The target was a Rieske domain-containing protein from Candidatus Gottesmanbacteria.

Target sequence: MSKLIKLAAVSDITNGKMKEYKVEDKRITIANINGSFHAFSALCTHAECSLAGGFLDGKAVTCYCHGAQFDLQTGKVLASPATKPLTIYKVKIEKEDIFVEI

Starting antibody Fv, with heavy (HC) and light (LC) chains each numbered sequentially: VH: QVQLVQSGAEVKKPGASVKVSCKASGYTFTDDGINWVRQAPGQGLEWMGWIFPGNGITNYAQKVQGRVTMTADTSTSTAYMDLRSLRSDDTAVYYCARFVLRSKGKDTMVWGQGTTVTVSS VL: DIVMTQTPLSLSVTPGQPASISCKSSQSLENWGPYTRLYWYLQKPGQPPQLLIYKVSNRDSGVPDRFSGSGSGTDFTLKISRVEAEDVGIYYCMQYSKLPVTFGQGTKVEIK

In silico complex, binder last:
């Protein structure tokens, strides 16, 4: 069964920023794109570099290791060399807290 | 084996542009990114940005955003860094570098020989 | 941006004596996945930087075993067990855990 876990406060992640969190046995990154929060699997599916260390461009994240790019709404690969998609997690904002459904 | 060979020294006036080339050999050019790093006289190292020739994606350091364009020509295995609207504080040695980061195993770091750019009135 | 701060900025060492260089990051470098991407370079006069240590503690090929790296979190150290004349130059730490890539200010090592 899925469950909601609080990972952050809204104020922890300012516009255009992202942070990586460890929760249970998962690594999840939360990105803030113009007030819209996105949660996704933290590691690039190509070489396991942390996506939070890369950069955001629109609703996409680009890995700093080899330039793989992923769509943050669907998890689809947008640019090589990655071939596997990211897992996208549902986000709920309650008051000033960010919850992620895992 | 892996080599990055850069274009020669440049002397420019403020307001001009410079384009430094970086020719790669000894590996598949489209497999890895090319970083650009500069060093002002007597100063430390400053990262300017990178390009991944395989997909054309770039990222530029904020300090040079808007004045720099990084490109790659896969037919000649050559990366370029074009810096516009030059100022005297752009005087530096400009390096291209191949930083290959791996999850497991050895990271590899290869630097070009450097290109001195002097901006003076 | 992650600020890298090196100490000392200058060392004058008698040949054969040890040297130690500290590099501190403004944020933990362990926050960015399972690998701590902290590197040490030596820049000899008139040359580009040469990699000494990758991922905190791994010597690059051909680097003598008198060089060692250690550390975690925000605190990293390069040690030279016995400084030799060929070790003269400027040492830099670099982080590549998060863009932008950032370097320490450099530590100049000289023989006295």
């Amino acid at each position: 069964m899925s469950k909601l876990i609080k990972l952050a406060a809204v104020s922890d992640i300012t516009n255009g920023k992202m942070k990586e969190y460890k929760v249970e046995d998962k690594r999840i990154t939360i990105a803030n794109i113009n007030g819209s929060f996105h949660a996704f699997s933290a590691l690039c599916t190509h070489a396991e570099c942390s996506l939070a260390g890369g950069f955001l461009d629109g609703k996409a994240v680009t890995c700093y290791c080899h330039g793989a790019q992923f769509d943050l709404q669907t998890g689809k690969v947008l640019a090589s060399p990655a071939t596997k998609p990211l897992t996208i997690y549902k986000v709920k904002i309650e008051k000033e807290d960010i919850f992620v459904e895992i | 084996q892996v080599q990055l060979v850069q274009s020669g020294a440049e002397v420019k006036k403020p307001g001009a542009s410079v384009k430094v080339s970086c020719k790669a050999s000894g590996y598949t050019f489209t497999d890895d990114g090319i970083n650009w790093v500069r060093q002002a006289p007597g100063q430390g190292l400053e990262w300017m940005g990178w390009i991944f020739p395989g997909n054309g994606i770039t990222n530029y350091a904020q300090k040079v955003q808007g004045r720099v364009t990084m490109t790659a020509d896969t037919s000649t295995s050559t990366a370029y860094m074009d810096l516009r609207s030059l100022r005297s504080d752009d005087t530096a040695v400009y390096y291209c570098a191949r930083f290959v980061l791996r999850s497991k195993g050895k990271d590899t770091m290869v630097w070009g020989q450097g290109t001195t750019v002097t901006v003076s009135s | 941006d992650i600020v890298m701060t090196q100490t000392p900025l200058s060392l004058s060492v008698t040949p054969g004596q040890p040297a130690s260089i500290s590099c501190k990051s403004s944020q933990s470098l362990e926050n960015w996945g399972p690998y701590t991407r902290l590197y040490w370079y030596l820049q000899k006069p008139g040359q580009p930087p040469q990699l000494l240590i990758y991922k905190v503690s791994n010597r690059d090929s051909g680097v003598p075993d008198r060089f060692s790296g250690s550390g975690s979190g925000t605190d990293f150290t390069l040690k030279i067990s016995r400084v030799e004349a060929e070790d003269v130059g400027i040492y830099y730490c670099m982080q590549y855990s998060k863009l932008p890539v950032t370097f320490g200010q450099g530590t100049k090592v000289e023989i006295k």

All structures and binding outcomes here were predicted rather than measured, so experiments might disagree.

## Step 1: HC positions 57 and 101

After HC I57A+L101N, the binder was predicted to lose affinity relative to the starting design, which remained the parent sequence. HC Ile57 had rested against target Thr62 and Gln69, whereas alanine hardly reached them. HC Asn101 kept leucine's contact with target Cys65 but lost Tyr64. New hydrogen bonds to target His66 apparently could not offset the reduced packing and a lost bond between HC Asn55 and target Ser80.

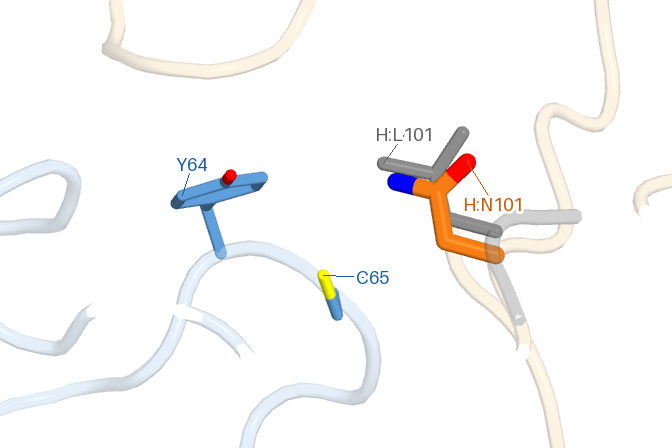
HC L101N beside target Tyr64 and Cys65, with the old side chain gray, the new one orange and target residues blue. These views use one predicted model apiece and draw its polar contacts as dashes; some don't hold up in repeat predictions, and the text doesn't count them.

## Step 2: LC position 98

The LC K98M variant showed essentially unchanged predicted binding, and the parent sequence was kept. Lysine and methionine both lay against target Gly53, suggesting that this contact did not need a positive charge.

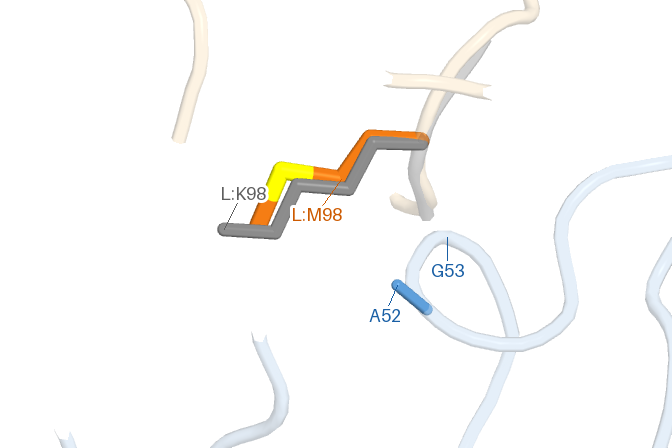
LC K98M near target Ala52 and Gly53.

## Step 3: HC position 52 and LC position 33

For HC F52A + LC G33S, the computed strength of binding shrank, and neither change was retained. The ring of HC Phe52 had covered target Cys65, Hi​s66 and Gly67, a loop that alanine only grazed. LC Ser33 also lacked the backbone hydrogen bond that glycine had made to target Glu20. Either loss could have contributed.

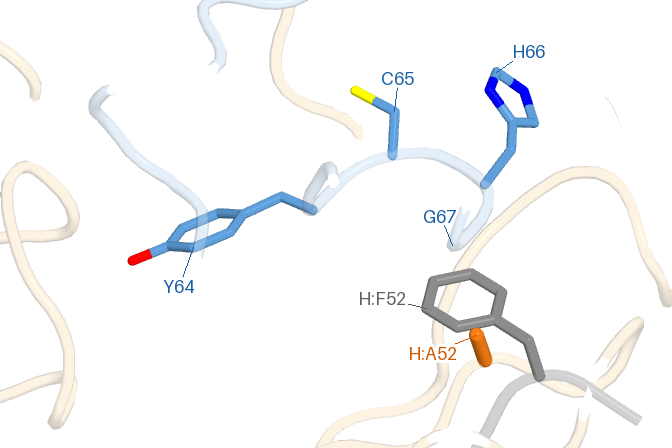
HC F52A beside the target loop from Tyr64 to Gly67.

## Step 4: HC position 58 and LC positions 34 and 37

HC T58S + LC P34N+R37W was predicted to be a large setback and was discarded. In the parent sequence, LC Arg37 both packed against and hydrogen-bonded to target Tyr64, LC Pro34 met target Leu43, and HC Thr58 was peripheral. The variant could not be placed reliably on the target, so its contacts were unknown. Replacing a flexible hydrogen-bond donor with a bulky ring beside Tyr64 was one plausible cause.

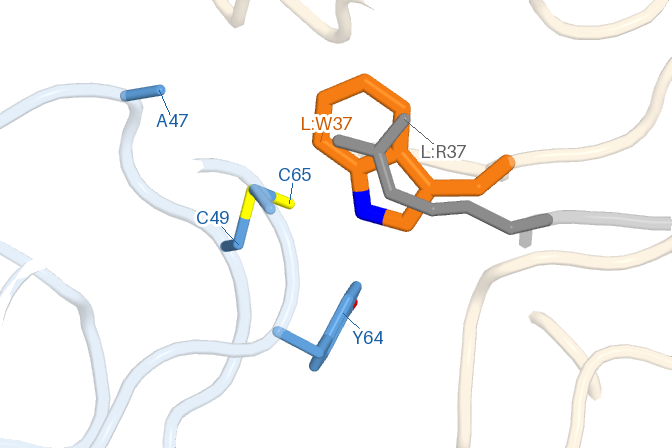
LC R37W with target Ala47, Cys49, Tyr64 and Cys65.

## Step 5: HC position 101 and LC positions 32 and 98

The modelled grip of HC L101F + LC W32F+K98M was tighter than before, and this variant became the parent sequence. LC Phe32 reached target Gly53 as well as Ala52, and neighboring LC Gly33 gained a backbone hydrogen bond to target Arg27. HC Phe101 kept target Cys65 but lost Tyr64, while LC Met98 stayed on Gly53. Since K98M alone had been neutral, the gain probably involved one or both phenylalanines.

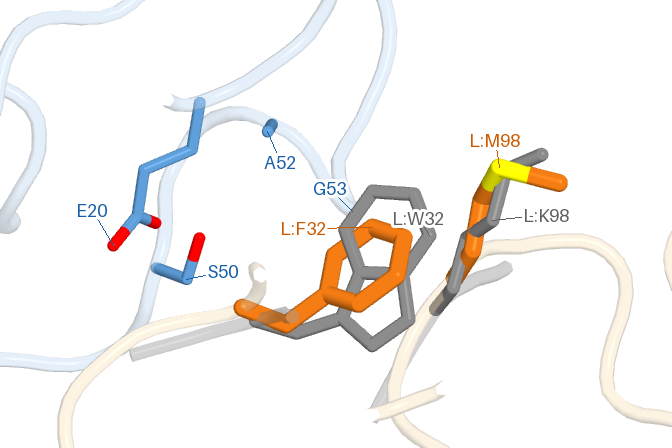
LC W32F+K98M with target Glu20, Ser50, Ala52 and Gly53.

## Step 6: HC position 57

After HC I57F, predicted affinity was on a par with the parent sequence, so isoleucine stayed. Phenylalanine preserved the contacts with target Thr62 and Gln69 and added Ala79, but HC Asn55 lost its hydrogen bond to the backbone of target Ser80. The two effects may have cancelled.

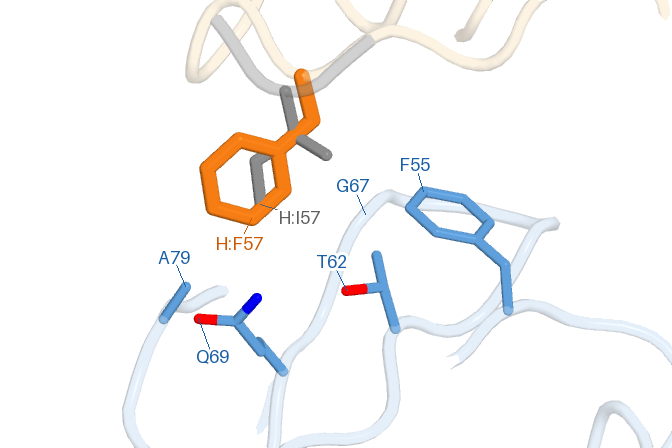
HC I57F among target Phe55, Thr62, Gln69 and Ala79.

## Step 7: HC position 101 and LC positions 32 and 37

The HC F101L + LC F32W+R37Y variant showed sharply reduced predicted binding and was dropped. No dependable bound structure emerged, but a comparison helped. Two changes restored starting residues, so this sequence differed from the tolerated variant of step 2 only by R37Y. That implicated the replacement of LC Arg37, presumably because tyrosine could not reproduce its combined hydrogen bonding and packing with target Tyr64.

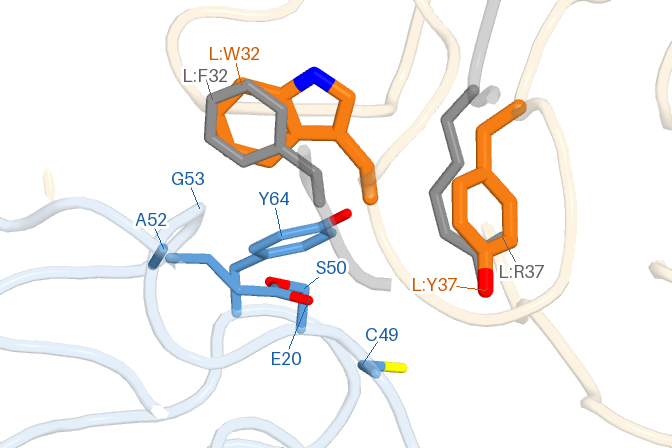
LC F32W+R37Y with target Glu20, Ala52, Gly53 and Tyr64.

## Step 8: LC positions 32 and 34

For LC F32M+P34I, computed binding strength fell steeply, and the parent sequence stood. LC Met32 gave up the ring's packing on target Ala52 and Gly53 for glancing contacts. LC Ile34 kept target Leu43 and added Glu48, but the intervening LC Gly33 lost its hydrogen bond to target Glu20. Removing both a flat ring and a backbone-restraining proline may have unsettled this binder loop.

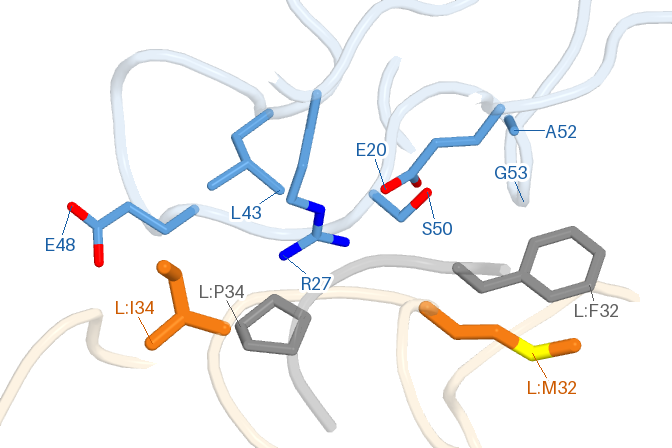
LC F32M+P34I with target Glu20, Leu43, Glu48, Ala52 and Gly53.

## Step 9: HC positions 52 and 59

HC F52L+N59I was a predicted setback and was not carried forward. HC Leu52 still met target His66 and Gly67, and HC Ile59 met target Phe55 just as asparagine had. The visible loss was indirect, as HC Trp50 no longer packed against Phe55. These contacts did not reveal which change was responsible.

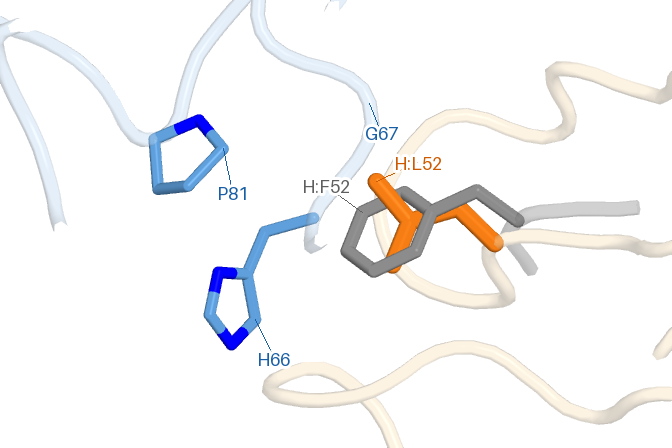
HC F52L near target His66, Gly67 and Pro81.

## Step 10: LC positions 31 and 98

The LC N31Q+M98R variant's modelled grip was looser than before, so it was set aside. LC position 31 only brushed the target with either side chain, and LC Arg98 retained the contact with target Gly53. However, the hydrogen bond from LC Gly33 to target Arg27 disappeared. A shift in that binder loop or the new charge might have explained the decline.

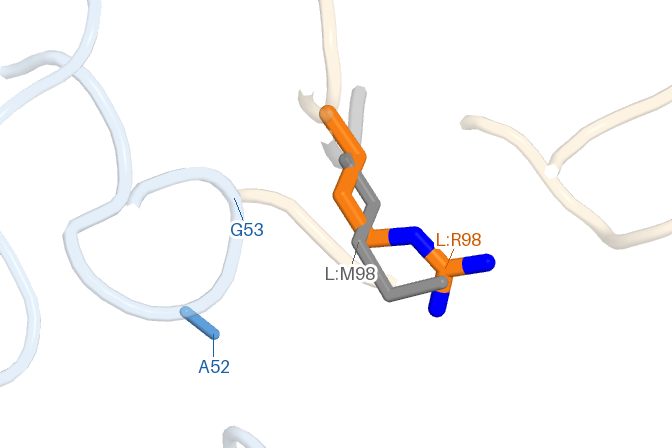
LC M98R beside target Ala52 and Gly53.

## Step 11: HC position 52 and LC position 34

After HC F52T + LC P34Y, the binder was expected to have lower affinity than the parent sequence, which was retained. HC Thr52 still touched target His66 and Gly67, while LC Tyr34 kept target Leu43 and added Arg27. The contacts thus offered no clear explanation, although threonine supplies less surface than phenylalanine and tyrosine lacks proline's backbone constraint.

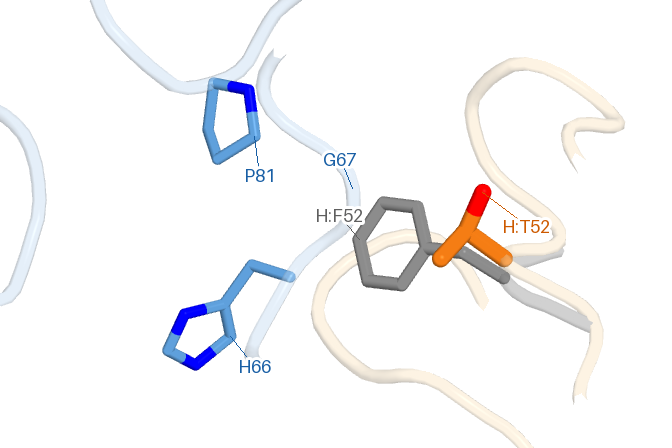
HC F52T with target His66, Gly67 and Pro81.

## Step 12: HC position 50

The HC W50I variant showed improved predicted binding and became the parent sequence. Tryptophan had packed against target Phe55, Tyr64 and Gly67, whereas isoleucine merely skimmed Tyr64. Meanwhile, HC Asn55 gained contact with target Ala79. This single change helped despite making less direct contact, perhaps because removing the large ring let neighboring residues settle more comfortably.

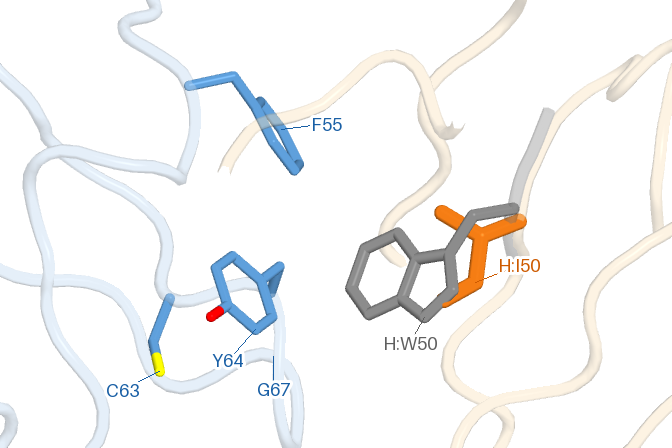
HC W50I with target Phe55, Cys63, Tyr64 and Gly67.

## Step 13: HC position 109 and LC position 33

For HC M109F + LC G33S, computed binding strength grew, and both changes entered the parent sequence. HC position 109 made no consistent target contact before or after. LC Ser33 gave up glycine's hydrogen bond to target Glu20, LC Phe32 left target Gly53, and LC Tyr96 lost a backbone hydrogen bond with target Tyr64. In exchange, HC Phe101 gained packing against Tyr64.

HC Phe109 may have repositioned its loop from within the antibody, but neither change was tested alone. G33S had also appeared in the weaker variant of step 3, a reminder that a combination's outcome does not establish the value of each part.

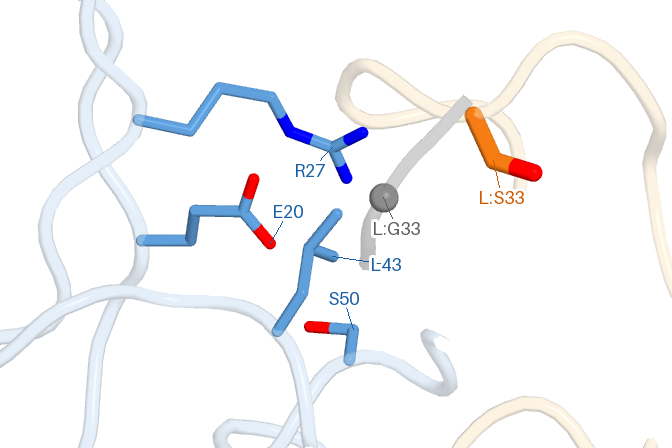
LC G33S with target Glu20, Arg27, Leu43 and Ser50.

## Step 14: HC position 31

HC D31T was predicted to be a wash and was not adopted. Aspartate and threonine each made only marginal contact with target His66, consistent with an edge position where removing a charge mattered little.

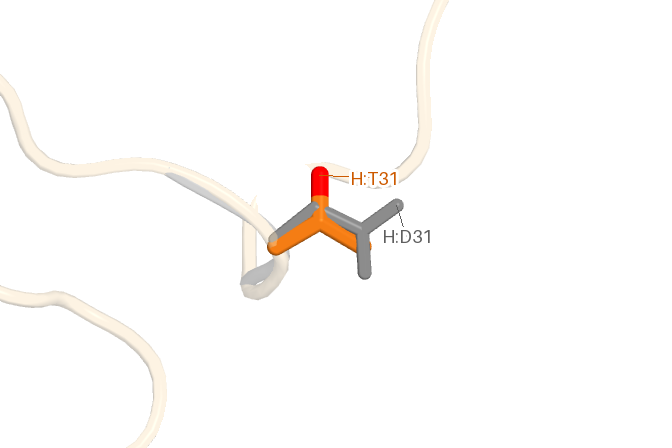
HC D31T, with no target residue close enough to be drawn.

## Step 15: HC position 52 and LC positions 97 and 98

The modelled grip of HC F52L + LC S97W+M98S was far looser than before, and the parent sequence was kept. HC Phe52 had covered target Tyr64, His66 and Gly67, LC Met98 had rested on target Gly53, and LC Ser97 had lain just beside Gly53 and Tyr64. The variant gave no trustworthy complex, so crowding by tryptophan and lost packing from the smaller residues remained conjectures.

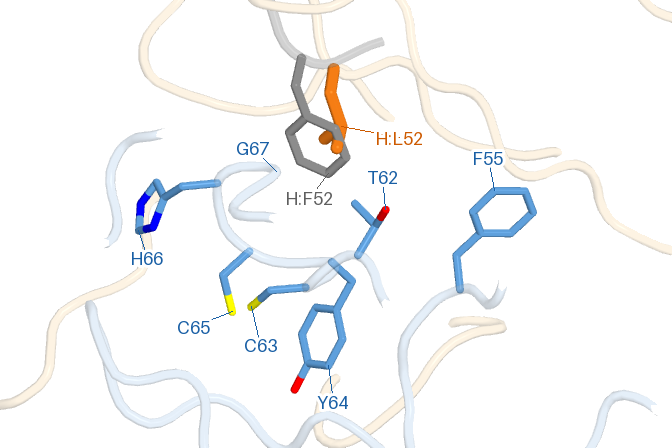
HC F52L with target Phe55 and the stretch from Thr62 to Gly67.

## What the predictions favored

The best design came from step 13 and was predicted to bind far better than the start. It carried HC W50I+L101F+M109F and LC W32F+G33S+K98M.

Final sequence: VH: QVQLVQSGAEVKKPGASVKVSCKASGYTFTDDGINWVRQAPGQGLEWMGIIFPGNGITNYAQKVQGRVTMTADTSTSTAYMDLRSLRSDDTAVYYCARFVFRSKGKDTFVWGQGTTVTVSS VL: DIVMTQTPLSLSVTPGQPASISCKSSQSLENFSPYTRLYWYLQKPGQPPQLLIYKVSNRDSGVPDRFSGSGSGTDFTLKISRVEAEDVGIYYCMQYSMLPVTFGQGTKVEIK

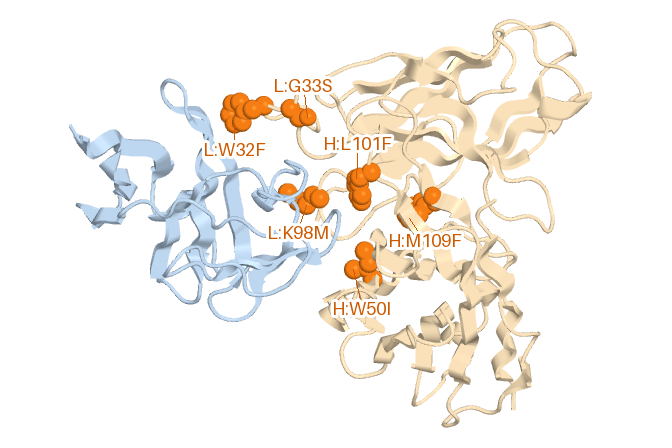
The final complex, with the target pale blue, the binder pale orange and side chains that differ from the start as orange spheres.

The predictions favored an interface built around target Tyr64. LC Arg37 supplied a hydrogen bond and packing there, supported by the aromatic rings of HC Phe52, HC Phe101 and LC Tyr96. LC Leu99 bridged target Tyr64 and Phe55 while bonding to the backbone of Gly53, and the polar HC Asn55 bonded to the backbones of target Gly67 and Ser80. LC Tyr96, LC Leu99 and HC Asn55 were never varied, so their roles rested on modelled contacts alone.

Around this core, the favored design had isoleucine rather than tryptophan at HC 50, and phenylalanine at LC 32, which ended up against target Glu20, Tyr21, Lys22 and Arg27. HC 57 accepted either hydrophobic isoleucine or phenylalanine, and LC 98 either lysine or methionine.

The clearest change to avoid was an aromatic replacement for LC Arg37. Every variant that shrank HC Phe52 or replaced LC Pro34 also had weaker predicted binding, although always alongside other changes, so the predictions more tentatively favored keeping both.